Engineer: How does a nanobody grip a site made of exposed strands and neighboring loops, where backbone groups need hydrogen-bond partners and nonpolar side chains need cover? The target is an OmpL47-type beta-barrel domain-containing protein from Actinomycetes, possibly just one domain of it.

Target sequence: MSVTESGAHTFAYRATDRAGNTSPVATLRFTVVSPEDDTTLPQVAAALTGTQDWAWNYVGSATVTLTASDVGSGLDKVEYSLDGQPFAVYTKPLKVDQPGAHVLSYRATDKAGNMVVGTAPFMIVEPAAE

Starting nanobody: QVQLVESGGGVVQPGRSLRLSCAASGSISDLFEVGWYRQAPGKQRELVASIIVRYGIINYADSVKGRFTISRDNSKNTMYLQMNSLKPEDTAVYYCYALKAVPLGPNVYRGKEYWGQGTQVTVSS

A model of the two together, with the target as the first chain:
């Protein structure tokens, strides 16, 4: 049985075992949220990790991990953009190892089309030669 | 809402130049990123050039570096793509792009993507 109408729904059911015993009627309560009705923004966060120097620069590389959730219609996609490149779908942590200033942009989109964008500038420096 | 209108496309011979324009109107505050994408027949849309407005960072696809230049005229709310030394592989529909990001809190924004209708560029002998 599928339920596609938005709103609160109640489903009642009863089980009968092989000996003919019936359970009491059980009630399942749930809410169906249509994508068009979802106005709750998704949540997204970026964690940058790696060895840092005293000035908070990443030495050699930084690893970007994104986490996201949506309590409304559910997540559609999580994406990132490094240094103005087109947003790409995030599937796993990414390693950034090119020296210099970087800007990470990240975003989550839910199935209703709500989008949240975050930003994280960071710096990568080369390890000391010695 | 943001409206983006491209112009300047056309048919040119290889080695020639074109300049594309993208006029922006509507609620154009809080633009986070602007740029140009292109789509050739049978291919996916790809980045050509972009500006991250907040940080002034400009990126180019490797295939256009040294030949194309993105720029803005803020007094006209217009973005440009100067395309020099055009090649047959530059043939595509070119789209203006903007990402609007309205602050919700520190480092958190409500985002919306906007696309122009596209302008055809054809490079052929």
């Amino acid at each position: 049985m599928s339920v596609t109408e938005s709103g609160a729904h109640t489903f009642a059911y009863r089980a009968t075992d092989r000996a003919g015993n019936t359970s009491p009627v059980a009630t399942l309560r749930f809410t169906v949220v249509s994508p068009e009705d979802d106005t709750t923004l998704p949540q997204v966060a970026a964690a940058l990790t790696g060895t840092q120097d005293w000035a908070w620069n990443y030495v050699g590389s930084a690893t970007v991990t994104l986490t996201a959730s949506d309590v409304g219609s559910g997540l559609d996609k999580v994406e990132y953009s490094l240094d103005g490149q087109p947003f790409a779908v995030y599937t796993k942590p990414l390693k950034v190892d090119q020296p210099g200033a970087h800007v990470l942009s990240y975003r989550a989109t839910d199935k209703a089309g709500n989008m949240v964008v975050g930003t994280a500038p960071f710096m990568i420096v080369e390890p000391a030669a010695e | 809402q943001v409206q983006l209108v491209e112009s300047g496309g056309g048919v040119v011979q290889p080695g020639r130049s074109l300049r594309l324009s993208c006029a922006a109107s509507g609620s154009i505050s809080d633009l986070f990123e602007v740029g140009w994408y292109r789509q050739a027949p049978g291919k996916q849309r790809e980045l050509v050039a972009s500006i991250i407005v907040r940080y002034g960072i400009i990126n180019y696809a490797d295939s256009v570096k040294g030949r194309f230049t993105i720029s803005r005229d803020n007094s006209k709310n217009t973005m440009y793509l100067q395309m020099n030394s055009l090649k047959p592989e530059d043939t595509a529909v070119y789209y203006c792009y903007a990402l609007k990001a309205v602050p919700l809190g520190p480092n958190v924004y409500r985002g919306k993507e906007y696309w122009g209708q596209g302008t055809q560029v054809t490079v052929s002998s």

Analyst: Initially, the binder's CDR3 pairs with the backbone of target M115 and V117, and its E113 forms a salt bridge with target R107. CDR2 and the framework meet the target's D83–P86 loop. Numbering is sequential along each chain, with no antibody scheme. All structures and binding effects here are computed predictions, not experimental findings.

Engineer: What does F32Y do in CDR1?

Analyst: Predicted affinity increases. The binder's phenylalanine rests against target S105 and T119; tyrosine keeps that fit and adds a hydrogen bond to S105. Binder Y55 also gains one to target T119. A ring with a hydroxyl seems well suited to these small polar residues. This becomes the working design.

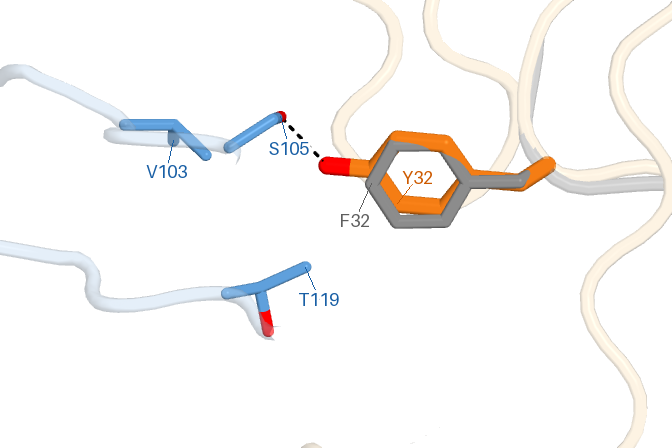
F32Y near target V103, S105 and T119, with the old binder laid onto the new pose; close-ups show the old side chain gray, the new orange and target residues blue. Here and below, any dashes link polar atoms that lie close in one sampled model; the discussion ignores those that don't recur across predictions.

Engineer: And L99I+N107L, both in CDR3?

Analyst: The pair is predicted to bind far worse, with no reliable placement on the target. Binder L99 was touching target F87, and binder N107 was hydrogen-bonding to target T119. Isoleucine branches closer to the backbone, and leucine lacks asparagine's polar amide. Either could matter, and both are dropped.

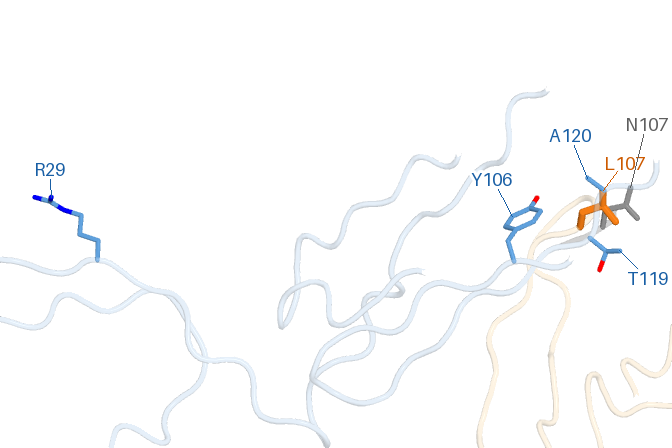
N107L with target R29, Y106, T119 and A120.

Engineer: What about Y55T+P106L?

Analyst: Predicted affinity decreases sharply, and the binding mode becomes uncertain. In CDR2, threonine may be too short to replace Y55 against target V103 and T119. In CDR3, P106 has no consistent target contact, but its rigidity could shape the loop. The effects can't be separated, and neither edit stays.

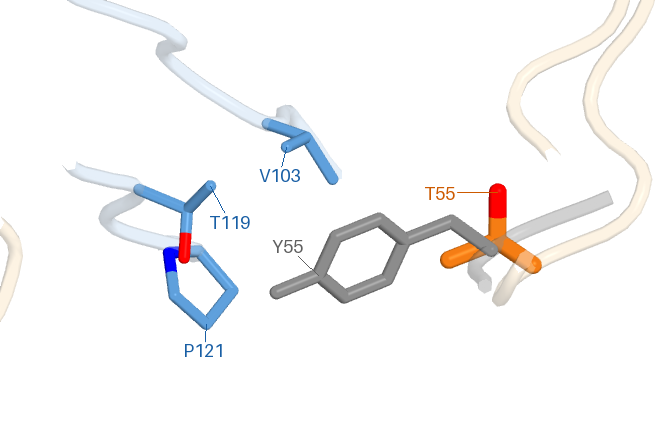
Y55T with target V103, T119 and P121, the variant laid onto the earlier design's pose.

Engineer: How does L99F fare alone?

Analyst: It is expected to be a much weaker binder, without a trustworthy pose, so leucine stays. An aromatic partner for target F87 sounds reasonable, but the larger, stiffer ring may not fit the space that leucine fills.

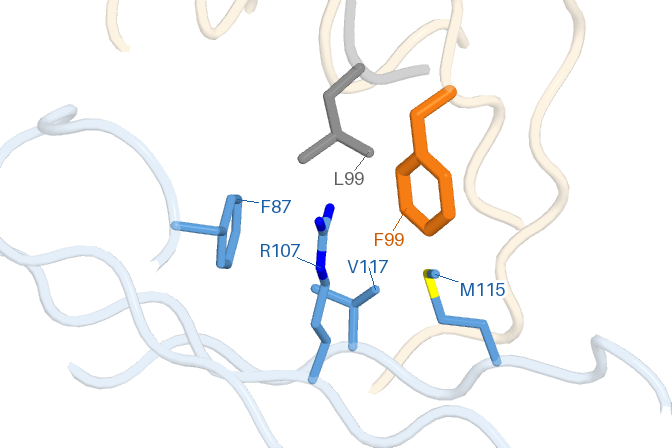
L99F with target F87, R107, M115 and V117.

Engineer: What happens with Y109L in CDR3?

Analyst: It is predicted to diminish binding greatly and is discarded. Binder Y109 pairs backbone to backbone with target V117 and also lies against it; with leucine, no dependable complex emerges. Leucine has the same backbone groups, so the tyrosine side chain presumably helps hold this arrangement.

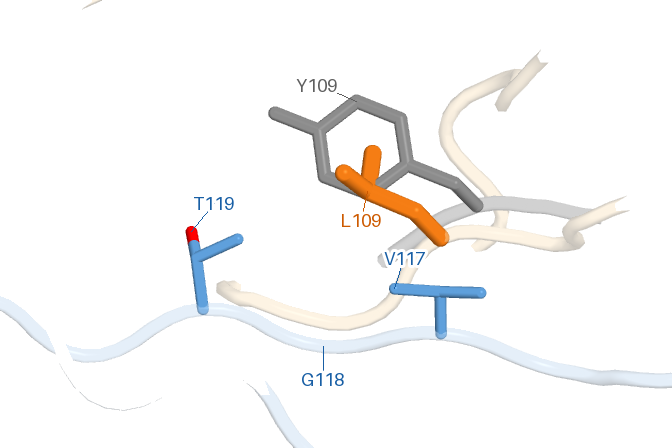
Y109L with target V117, G118 and T119, the variant laid onto the earlier design's pose.

Engineer: And I52L+V108T?

Analyst: This design is predicted to bind better. In CDR2, position 52 shifts from target G84 to V103, a nonpolar partner for leucine. In CDR3, position 108 only grazes target V116 and V117, before and after. Binder N59 gains hydrogen bonds to target Q85 and the D83 backbone, although binder I57 leaves D83 and binder N107 loses a bond to T119. Neither edit can take sole credit, and both join the working design.

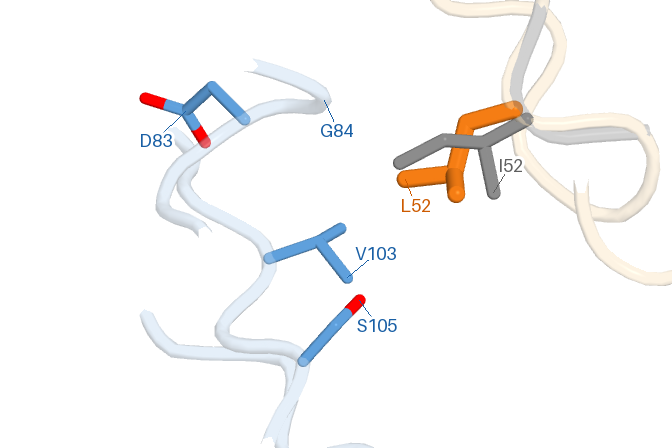
I52L with target D83, G84, V103 and S105.

Engineer: What does L99F+Y109W give?

Analyst: A large decrease in predicted affinity, and no credible pose. Both edits add bulk, where the binder was meeting target F87 and V117. L99F was already disruptive alone, so this says little about tryptophan. The pair is set aside.

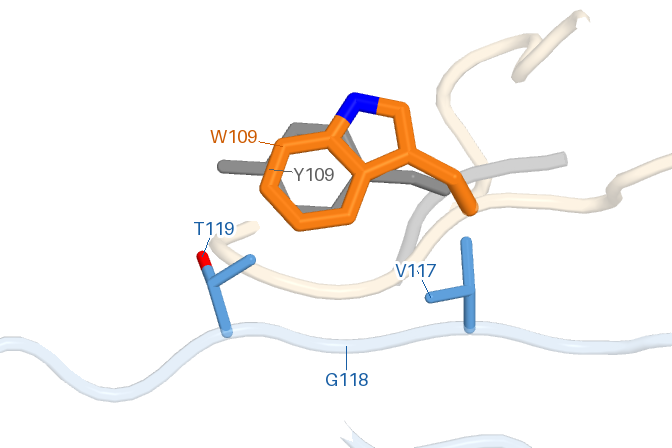
Y109W with target V117, G118 and T119.

Engineer: How about Y32F+L104R?

Analyst: It is predicted to bind much worse. In CDR3, arginine keeps the leucine's contact with target L41 and adds a salt bridge to target D38. Binder F32 reaches target V117 but cannot hydrogen-bond to S105, and binder N59 loses its bond to target Q85. The missing hydroxyl plausibly contributes, though arginine may too. A new salt bridge doesn't guarantee a gain, and neither edit is kept.

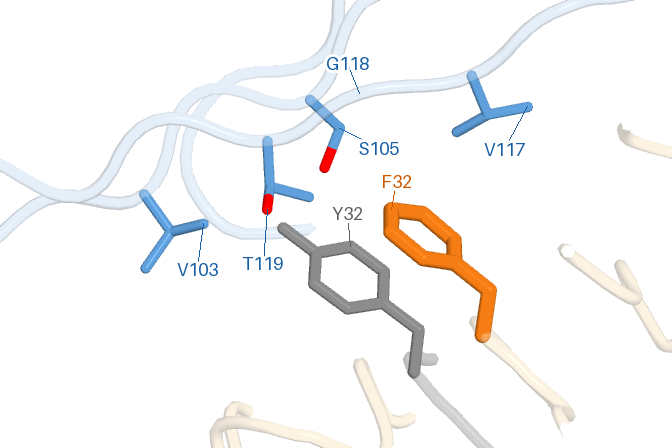
Y32F with target V103, S105, V117, G118 and T119.

Engineer: And Y109W by itself?

Analyst: Predicted affinity decreases, so tyrosine remains. Tryptophan preserves the backbone pairing with target V117 and spreads over G118 and T119. However, binder L52 parts from target V103, and binder L99 from target F87. The larger ring may gain local contact by shifting the rest of the binder.

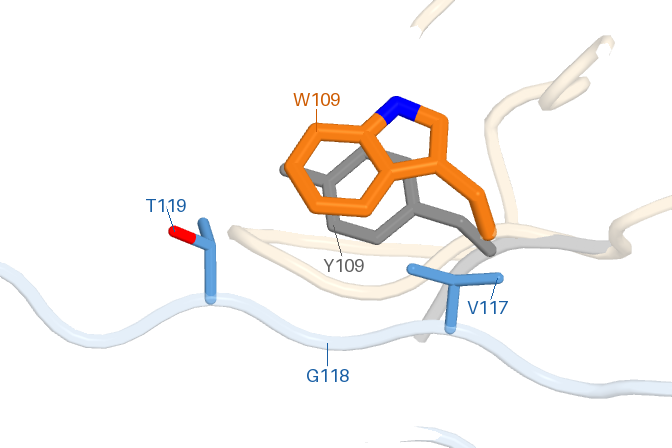
Y109W as a single edit, with target V117, G118 and T119.

Engineer: What comes of E33Q+A101L?

Analyst: Together they are predicted to boost binding. In CDR1, E33 only brushes target G84 and F87, whereas glutamine hydrogen-bonds to the G84 backbone. Its neutral amide can donate a bond and removes a negative charge near an acidic loop. In CDR3, leucine reaches target V117, where alanine had no lasting contact. Among the losses are binder Y109's side-on contact with V117 and binder Y55's bond to target T119. Either edit could drive the gain, and the working design takes both.

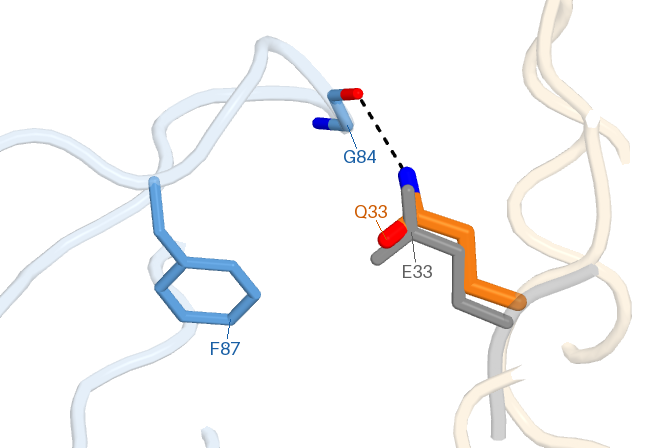
E33Q with target G84 and F87.

Engineer: What is the effect of L104P?

Analyst: Expect a far weaker binder, so it is not adopted. Leucine's contact with target L41 disappears, and proline finds no stable replacement. Binder N59 also loses its hydrogen bond to target Q85. Proline's shorter reach or its backbone constraint could be responsible.

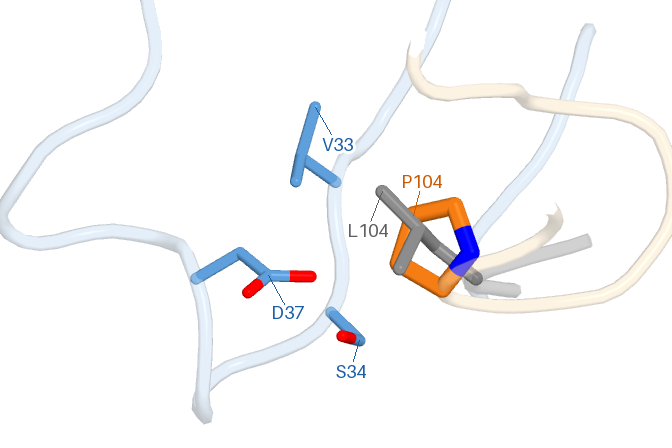
L104P with target V33, S34 and D37, the old binder laid onto the new pose.

Engineer: And N107R on the binder?

Analyst: Predicted affinity is essentially unchanged. Asparagine bonds to the backbone of target T119; arginine does so through its own backbone and also touches target P121, while binder L104 picks up target V116. The added contacts bring no clear benefit, and asparagine stays.

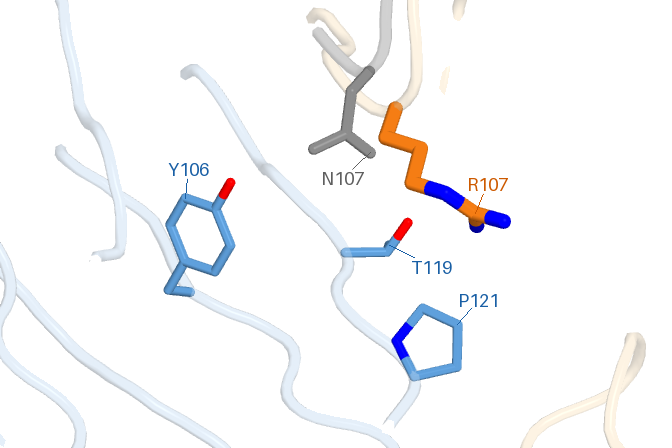
Binder N107R with target Y106, T119 and P121.

Engineer: Where does Y109V land?

Analyst: It is predicted to diminish binding severely and is left out. The backbone pairing with target V117 survives, while binder Q33 loses its bond to target G84. Local contacts don't explain so large a drop. Given the leucine and tryptophan results, tyrosine's particular size and shape may help position CDR3.

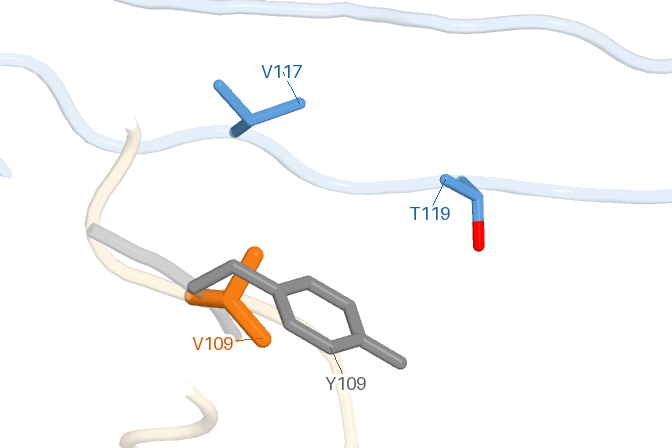
Y109V with target V117 and T119.

Engineer: What about Y32Q+Y55S?

Analyst: Predicted affinity decreases steeply. Neither replacement holds on to the target, so the binder tyrosines' contacts with target S105, T119 and V103 vanish. Binder Q33, L52 and N59 also lose contacts, despite some gains elsewhere. Polar groups alone apparently can't replace both rings, though each edit's share is unknown. Both tyrosines remain.

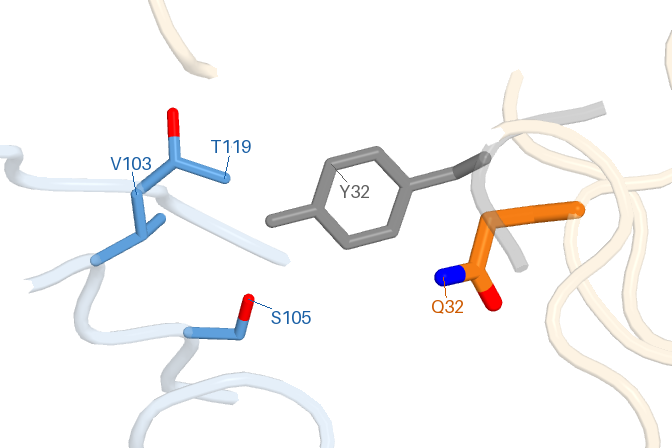
Y32Q with target V103, S105 and T119.

Engineer: And L104N+G111Y?

Analyst: This is predicted to bind far worse, with no convincing docked arrangement. Asparagine is a less natural partner for target L41 than leucine. Binder G111 was pairing with the backbone of target M115, where a bulky ring might clash or alter the loop. The cause is unresolved, and both edits are dropped.

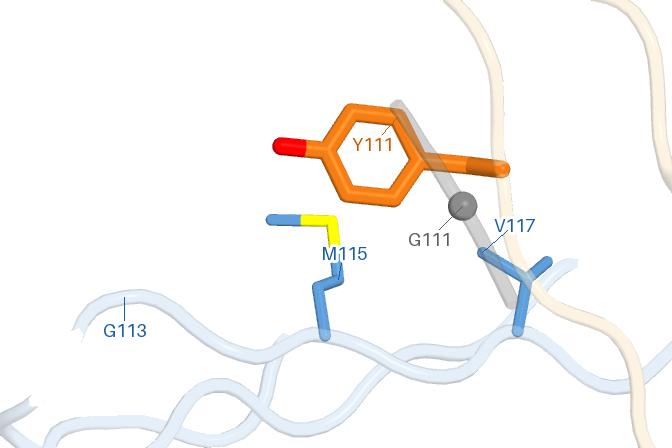
G111Y with target G113, M115 and V117.

Engineer: Which design comes out best overall?

Analyst: The one carrying F32Y+E33Q+I52L+A101L+V108T. It is predicted to bind far better than the start, with a confidently modelled interface.

Final nanobody: QVQLVESGGGVVQPGRSLRLSCAASGSISDLYQVGWYRQAPGKQRELVASILVRYGIINYADSVKGRFTISRDNSKNTMYLQMNSLKPEDTAVYYCYALKLVPLGPNTYRGKEYWGQGTQVTVSS

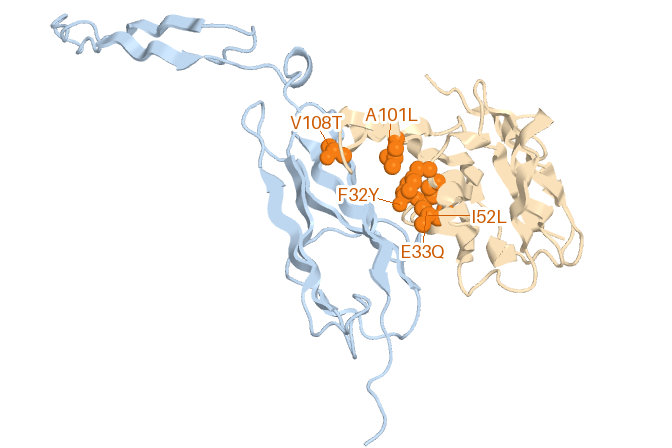
The whole final complex, with the target pale blue, the binder pale orange and side chains that differ from the start as orange spheres.

Engineer: So what does this target want from a binder?

Analyst: The predictions favor a CDR3 that bonds to the target backbone at M115, V117 and T119, through binder G111, Y109 and N107, with binder E113 opposite target R107. Around that, they favor leucines at binder 99, 101 and 104, covering target F87, V117 and L41. Binder Y32 supplies a ring and hydroxyl for target S105, while binder L52 and Y55 cover target V103. Neutral polar groups at binder Q33, S50 and N59 suit the target's D83–Q85 loop.

The single-edit evidence is clearest for tyrosine at binder 32 and 109 and leucine at 99 and 104; the other preferences rest on paired edits or contacts alone. The predictions argue against phenylalanine at 99, proline at 104, and leucine, valine or tryptophan at 109, and against buying one new contact at the expense of the wider interface.